# A nanobody against a (2Fe-2S) ferredoxin domain

How does a binder cover exposed leucines and a tryptophan while accommodating the lysines, glutamate and backbone groups beside them? Nonpolar surfaces favor burial, but polar groups need partners to replace the water they lose. This largely helical site, on a bacterial (2Fe-2S) ferredoxin domain-containing protein, poses both problems.

Target: MGKKLYDVAMVLVDSQTCKVAVFVCVNDRQTERASCAKVGGLEFYQQLKEKVKTLGLYNTHWITRTGCLGFCNSVGTTVAVFKKGQDPIWYNEVKMEHLETIWKEITS

Starting nanobody: QVQLQESGGGLVQAGGSLRLSCAASGSIDSNYAMGWYRQAPGKQRELVAVIYGEIINYADSVKGRFTISRDNAKNTVYLQMDSLRPEDTAVYYCNAQDLLSPDLNYWGQGTQVTVSS

Backbone model:
Amino acid sequence: MGKKLYDVAMVLVDSQTCKVAVFVCVNDRQTERASCAKVGGLEFYQQLKEKVKTLGLYNTHWITRTGCLGFCNSVGTTVAVFKKGQDPIWYNEVKMEHLETIWKEITS
Amino acid sequence: QVQLQESGGGLVQAGGSLRLSCAASGSIDSNYAMGWYRQAPGKQRELVAVIYGEIINYADSVKGRFTISRDNAKNTVYLQMDSLRPEDTAVYYCNAQDLLSPDLNYWGQGTQVTVSS
Repeated sequence: MGKKLYDVAMVLVDSQTCKVAVFVCVNDRQTERASCAKVGGLEFYQQLKEKVKTLGLYNTHWITRTGCLGFCNSVGTTVAVFKKGQDPIWYNEVKMEHLETIWKEITS
Repeated sequence: QVQLQESGGGLVQAGGSLRLSCAASGSIDSNYAMGWYRQAPGKQRELVAVIYGEIINYADSVKGRFTISRDNAKNTVYLQMDSLRPEDTAVYYCNAQDLLSPDLNYWGQGTQVTVSS
């Protein structure tokens, strides 16, 4: 939800319902250089997003795919978890085998 | 294999209450999301309530009137429906889905809830 833009060229958004924001790198350089898309970032994002959809948690658990978060590599993707009231957690070299661990972090 | 058995549906007057039960047979662990969906004639099936560990979520249309709960010892999920309205009339389905193995997705046969004005 937002207000119409009049004199300020932008709109405030009410984000008070967000309890968890998760950022999953799906960066795709479309070259031979390492990128999160080449190491499964999109599939990881899709799996998390589908679980949030199943639980109807769109308003409280925000799963966002991103471009480069600064940690692209040839091993796995980057996932950052920001829970309201807690320090953020940054995971690198994330593979599908880590899905259960990160999902449990998101839902605890 | 999981089988789900719903009970508790029926005919009730507007403003009344019903309690639906869904007994699960078979192996249900903490990775299962369990919930209630409903489908009215000519409409798509919609989520009513879901419980997954300590997470509980409701459709906006039922929030404050319906309460989902789970008894792990009885392997049963309940939907307490209060302040019922004619628009709550639908077939109510119980669902269990393993969120870590999503192909493990089970539905009950459904129970009819009819709310008369």

All structures and effects on binding here are computed estimates, presumably reasonable but never measured. Numbering runs sequentially along each chain, without an antibody scheme. Swaps are always in the binder and are made on the reference, the best design so far.

## The CDR loops over the nonpolar patch

Does the Ala33→Leu + Leu99→His variant bind more tightly or more loosely than the starting design?

Prediction: Far more loosely. In the reference, CDR1's Ala33 only grazes target Leu55, while CDR3's Leu99 rests against target Thr54, Leu55 and Trp103 and hydrogen-bonds through its backbone to Lys51. The variant has no reliable placement. Polar histidine may suit this patch poorly, or the added bulk at 33 may crowd it.

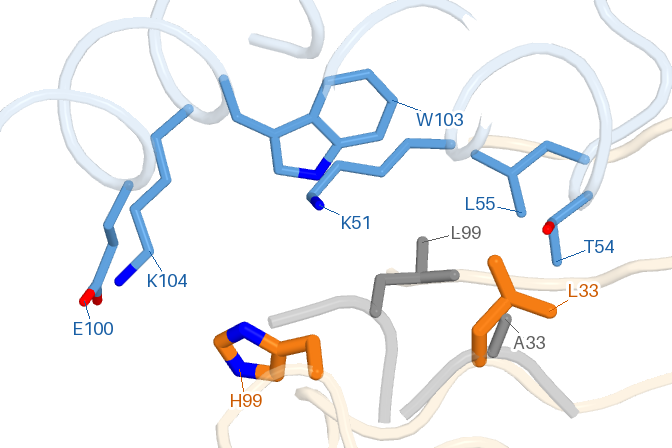
Leu99→His + Ala33→Leu laid onto the reference pose near target Leu55 and Trp103, with old side chains gray, new ones orange and target residues blue. Each close-up shows one of several predicted models, with close polar atoms joined by dashes; a bond that most other predictions lack is treated as absent in the text.

Does Tyr52→Val + Ile55→Tyr weaken the interaction?

Prediction: Yes, greatly. In CDR2, Tyr52 covers target Leu55, Trp103 and Thr107 and hydrogen-bonds to Trp103, while binder Ile55 meets target Leu57 and Thr107. Valine supplies neither the ring nor the hydroxyl, and tyrosine may be too large at 55. Either could explain why no convincing complex forms.

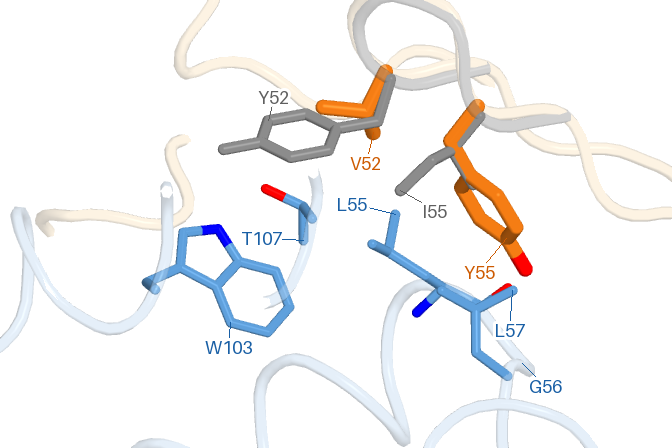
Ile55→Tyr + Tyr52→Val laid onto the reference pose, with target Leu55, Leu57, Trp103 and Thr107.

With Val50→Ile + Leu100→Met, does the binder become less sticky toward the target?

Prediction: No, it becomes stickier. Binder Ile50 touches target Leu55, as valine does. Met100 keeps leucine's contacts with target Glu100 and Trp103 and also reaches Lys51. Its flexible chain plausibly fits along the carbon stems of those charged residues, though neither swap is tested alone. Both carry forward.

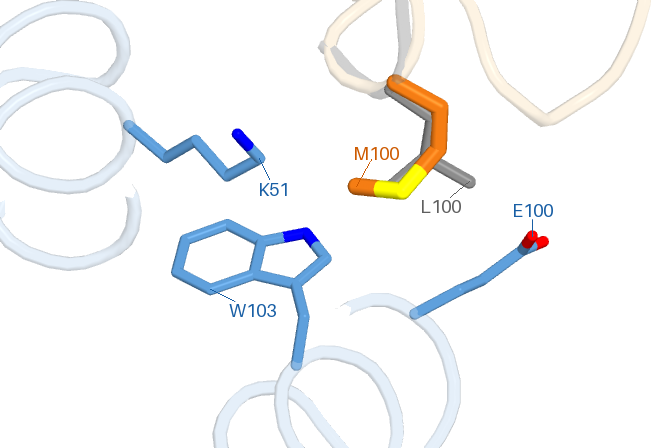
Leu100→Met beside target Lys51, Glu100 and Trp103.

Does Met100→Thr make binding tighter or looser?

Prediction: Much looser. Methionine spans target Lys51, Glu100 and Trp103, whereas the threonine variant cannot be placed with confidence. Threonine is short, polar and branched at its beta carbon, next to the backbone, so it probably cannot cover the same surface.

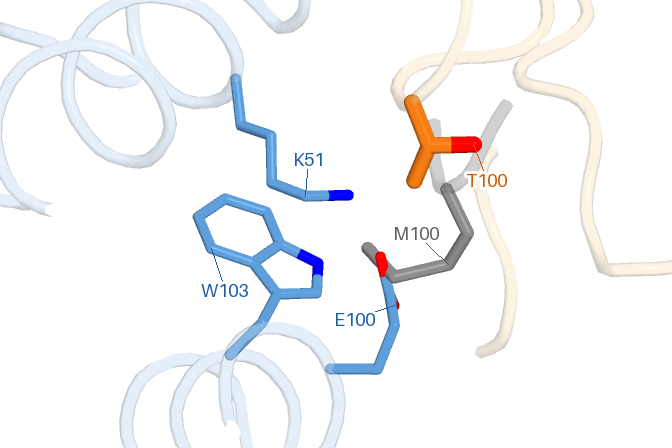
Met100→Thr with target Lys51, Glu100 and Trp103.

## The target's loop and neighboring helices

Does Asn31→Trp + Asn57→Gln weaken the interaction?

Prediction: Yes, severely. Binder position 31 trades a hydrogen bond to target Lys104 for packing against Glu100 and Lys104. Binder Gln57 still touches target Leu57 but lacks asparagine's hydrogen bonds to the backbone of target Leu55 and Gly56. One extra methylene likely puts the amide out of register, although the tryptophan may share the blame.

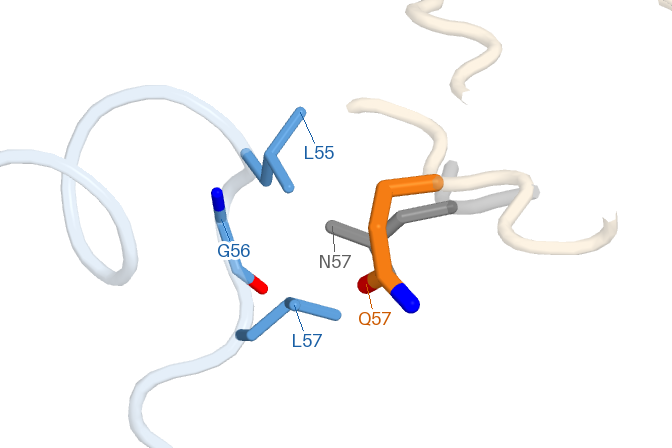
Asn57→Gln beside target Leu55, Gly56 and Leu57.

Is the binder less sticky with Leu99→Gly?

Prediction: Yes, far less sticky. No dependable bound arrangement remains. Glycine could in principle keep the backbone hydrogen bond to target Lys51, but it has no side chain to bury against Thr54, Leu55 and Trp103. Lost packing, perhaps with a floppier CDR3, is the likely cause.

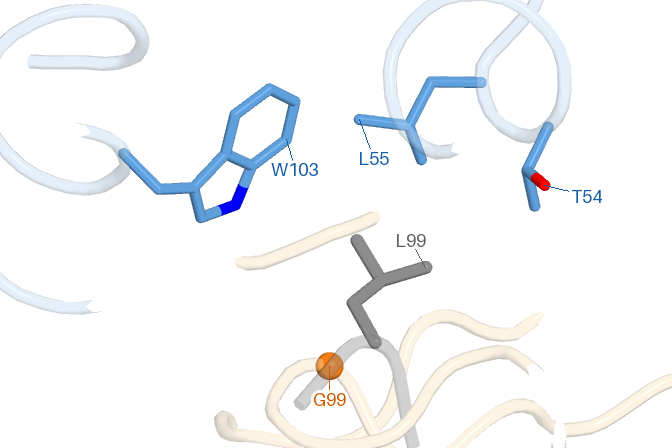
Leu99→Gly laid onto the reference pose, with target Thr54, Leu55 and Trp103.

Does the Ile50→Val + Met100→Val variant hold the target more tightly or more loosely?

Prediction: Far more loosely. The reference touches target Leu55 through Ile50, and target Lys51, Glu100 and Trp103 through Met100; the variant's placement is uncertain. Since the starting design docks with Val50, suspicion falls on Val100. Valine is shaped like threonine but nonpolar, which suggests that hydrophobicity cannot make up for short reach.

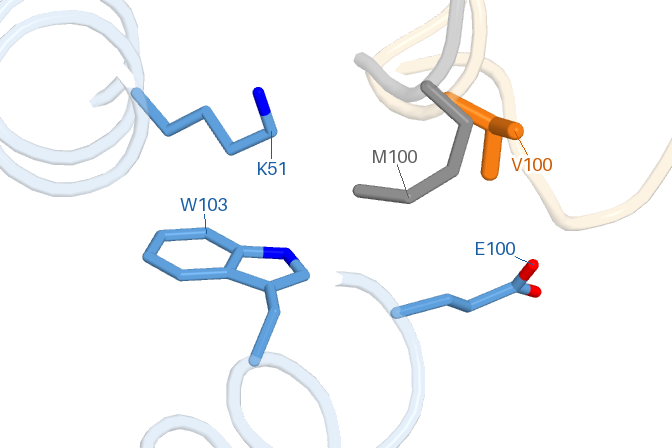
Met100→Val laid onto the reference pose, with target Lys51, Glu100 and Trp103.

Does Ile55→Leu weaken the interaction?

Prediction: No, the interaction tightens. The binder's new Leu55 keeps the contacts with target Leu57 and Thr107 and adds His61. The two side chains are isomers, so the gain probably comes from shape: moving the branch outward seems to fit this surface better. This variant becomes the reference.

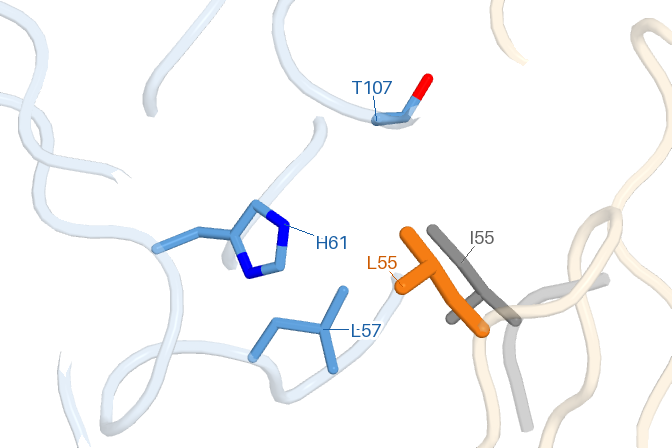
Ile55→Leu among target Leu57, His61 and Thr107.

With Asn57→Thr + Leu99→Gly, does the binder lose stickiness?

Prediction: Yes, a great deal. Binder Asn57 normally hydrogen-bonds to the backbone of target Leu55 and Gly56, and binder Leu99 covers the nonpolar patch. With both replaced, no trustworthy complex emerges. Gly99 is already very damaging alone, so this says little about threonine at 57.

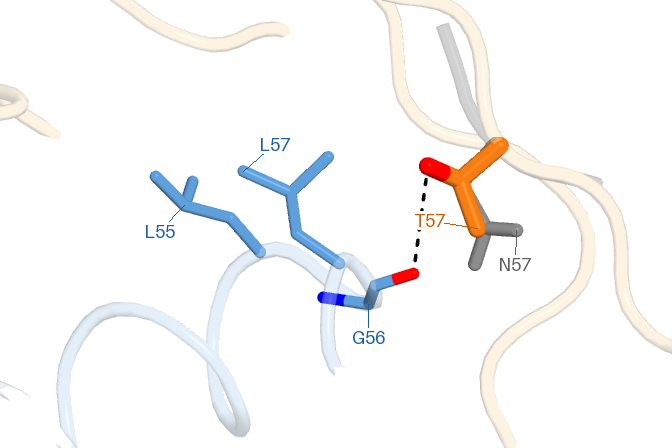
Asn57→Thr with target Leu55, Gly56 and Leu57.

## The rim of the interface

Does Gly53→Asn bind more tightly or more loosely than the reference?

Prediction: Neither; it binds about as well. Neither residue makes a lasting contact with the target, so this CDR2 position appears to have room for a side chain without rewarding this one. The reference keeps glycine.

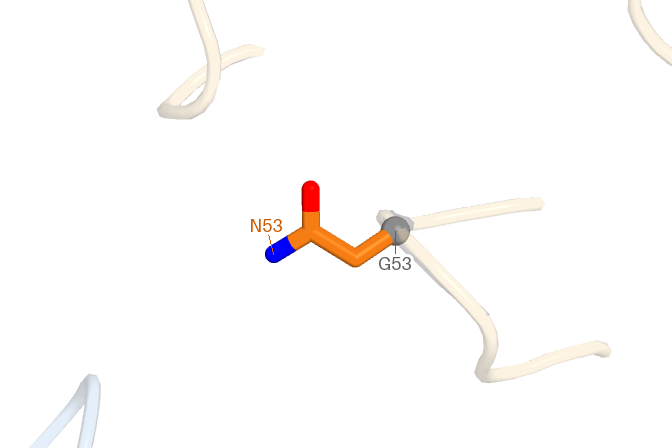
Gly53→Asn, with no target residue near enough to draw.

Does Asn31→Ile + Leu99→Val weaken the interaction?

Prediction: Yes, it weakens it. In this reference, binder Asn31 hydrogen-bonds to target Glu100, whereas isoleucine finds no steady partner. Binder Val99 keeps the backbone bond to target Lys51 and lies against Lys51, Leu55 and Trp103, but loses Thr54. Binder Asn57 also loses its bond to the backbone of target Leu55, hinting that the swaps together shift how the nanobody sits.

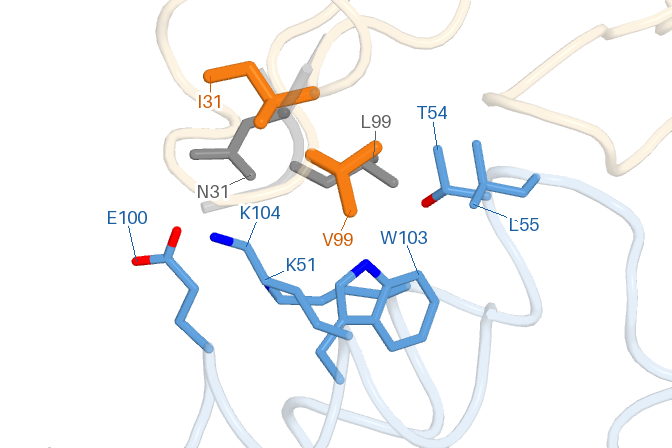
Leu99→Val + Asn31→Ile with target Lys51, Thr54, Leu55, Glu100 and Trp103.

Does Asn31→Arg + Glu54→Asp make the binder less sticky?

Prediction: No, about equally sticky. Arginine turns the hydrogen bond with target Glu100 into a salt bridge, while neither acid at binder position 54 engages the target consistently. Exposed salt bridges often gain little because water already stabilizes both charges, which may apply here. The reference is unchanged.

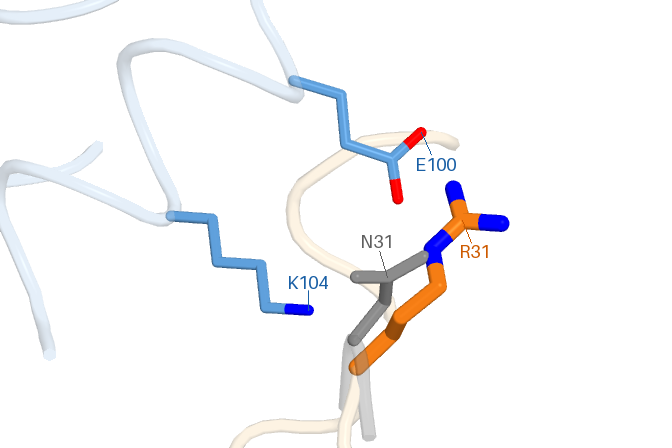
Asn31→Arg near target Glu100 and Lys104.

Is binding tighter or looser with Asn31→His + Ile56→Val?

Prediction: Neither; it is about the same. Histidine preserves the hydrogen bond to target Glu100 and adds some packing against it. Binder position 56 only brushes target Leu57 with either side chain. These peripheral changes seem too small to matter, and neither is kept.

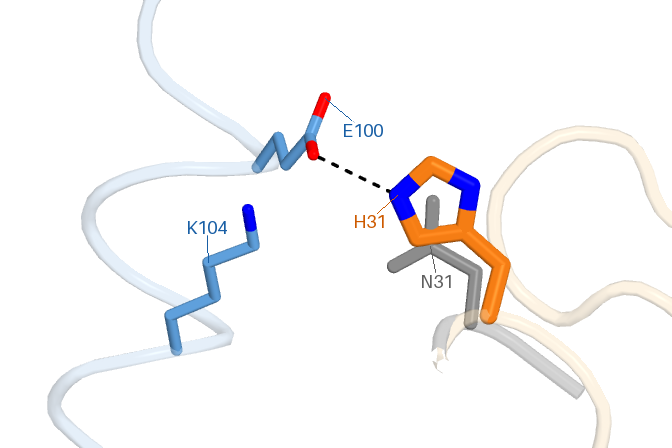
Asn31→His near target Glu100 and Lys104.

## The aliphatic contacts of CDR2 and CDR3

Does Leu55→Ile + Met100→Val weaken the interaction?

Prediction: Yes, sharply. The swaps disturb the contacts with target Leu57, His61 and Thr107 on one side and Lys51, Glu100 and Trp103 on the other, leaving no credible pose. An earlier reference docks with Ile55 and differs from this variant only at 100, so valine again looks like the main fault.

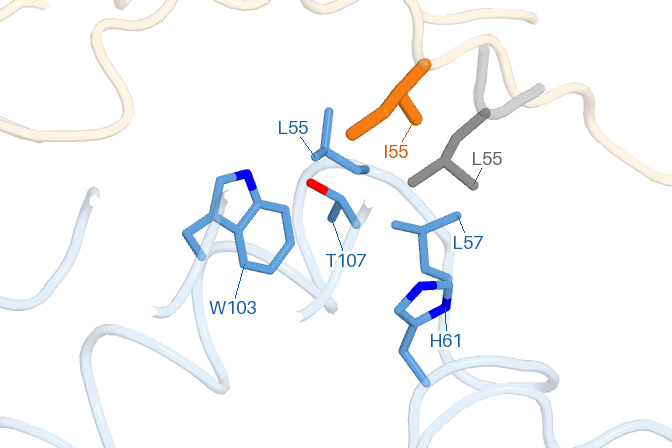
Leu55→Ile with target Leu55, Leu57, His61, Trp103 and Thr107.

Is the Leu99→Val + Met100→Thr variant less sticky?

Prediction: Yes, much less. The original pair covers target Lys51, Thr54, Leu55, Glu100 and Trp103. With two shorter, beta-branched residues there, the binder finds no clear seat. Thr100 alone has a similar effect, so valine's share cannot be judged.

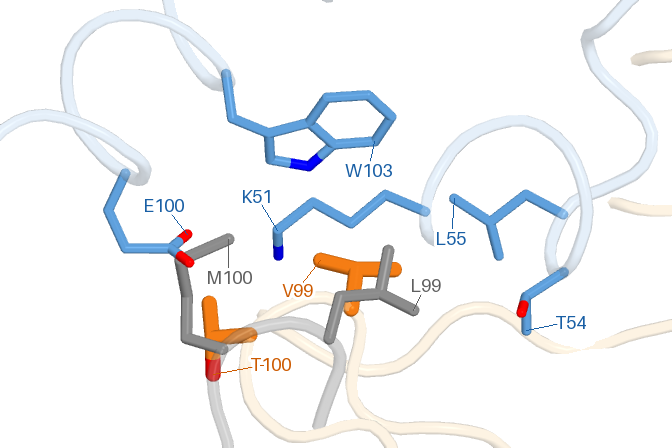
Leu99→Val + Met100→Thr with target Lys51, Thr54, Leu55, Glu100 and Trp103.

Does the Leu55→Pro + Leu99→Thr variant bind more tightly or more loosely?

Prediction: Far more loosely. It gives up one leucine facing target Leu57, His61 and Thr107 and another facing target Thr54, Leu55 and Trp103, and its own contacts cannot be assigned reliably. Proline may distort CDR2, and threonine would bring a hydroxyl to a greasy surface; the two effects cannot be separated.

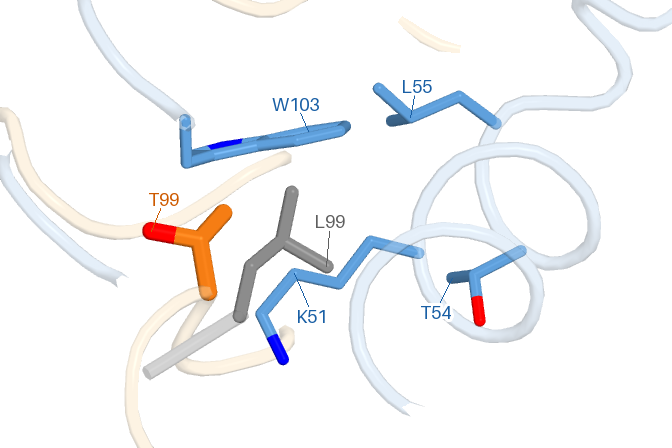
Leu99→Thr laid onto the reference pose, with target Lys51, Thr54, Leu55 and Trp103.

## The charged edge around target Glu100

Does Asn31→Arg + Asp98→Asn weaken the interaction?

Prediction: No, the interaction tightens. Binder Arg31 again replaces a hydrogen bond to target Glu100 with a salt bridge, and position 98 has no persistent target contact before or after. The same bridge brings no gain alongside Glu54→Asp, so contacts alone do not explain the result. Removing a negative charge may ease the approach to Glu100 or settle CDR3, but Asn98 is never tested alone. Both swaps are kept.

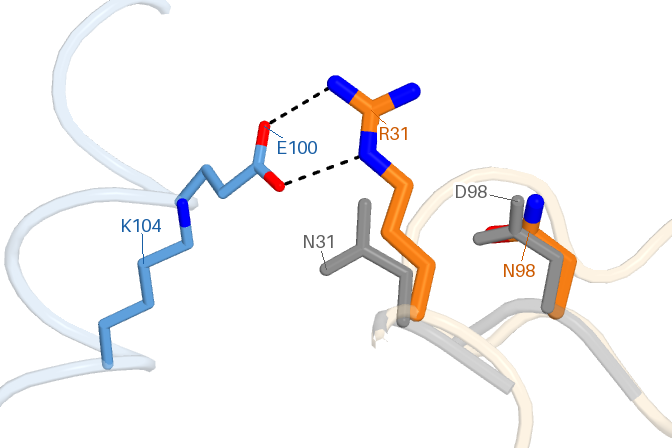
Asn31→Arg + Asp98→Asn with target Glu100 and Lys104.

## The whole interface

The best design carries Asn31→Arg + Val50→Ile + Ile55→Leu + Asp98→Asn + Leu100→Met. It is predicted to bind far better than the start, with a confidently modelled interface.

Final nanobody: QVQLQESGGGLVQAGGSLRLSCAASGSIDSRYAMGWYRQAPGKQRELVAIIYGELINYADSVKGRFTISRDNAKNTVYLQMDSLRPEDTAVYYCNAQNLMSPDLNYWGQGTQVTVSS

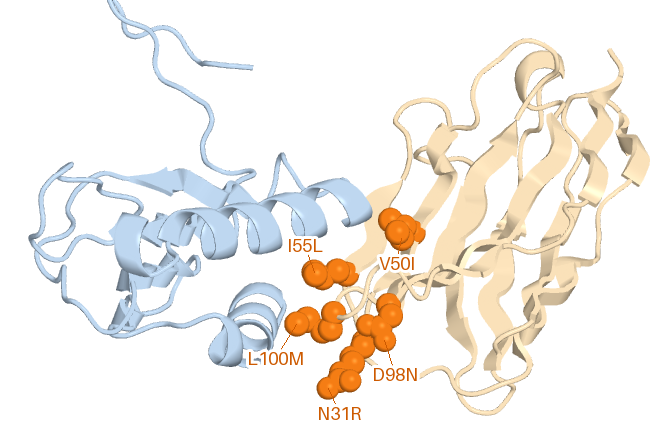
The final complex, with the target pale blue, the binder pale orange and side chains that differ from the start as orange spheres.

The predictions favor a closely fitted nonpolar cover for target Leu55 and Trp103. Binder Tyr52 supplies a ring and a hydrogen bond, binder Leu99 supplies aliphatic bulk and a backbone bond to target Lys51, and binder Ile50 adds packing against target Leu55. Binder position 100 favors a long hydrophobic chain: in the final model, methionine lies against the target's Lys51, Leu99 and Glu100, and no longer its Trp103. At binder position 55, leucine is preferred over isoleucine and reaches target His61.

Around this core, the predictions favor keeping binder Asn57, whose short amide meets the target's backbone, and a partner for target Glu100 at binder position 31, with arginine faring best alongside a neutral Asn98. Binder positions 53, 54 and 56 appear tolerant of the modest swaps tried. The changes to avoid are short, beta-branched residues at 100, glycine at 99 and, on the less direct evidence of paired swaps, other small or polar residues at 99 and the loss of Tyr52 or Asn57.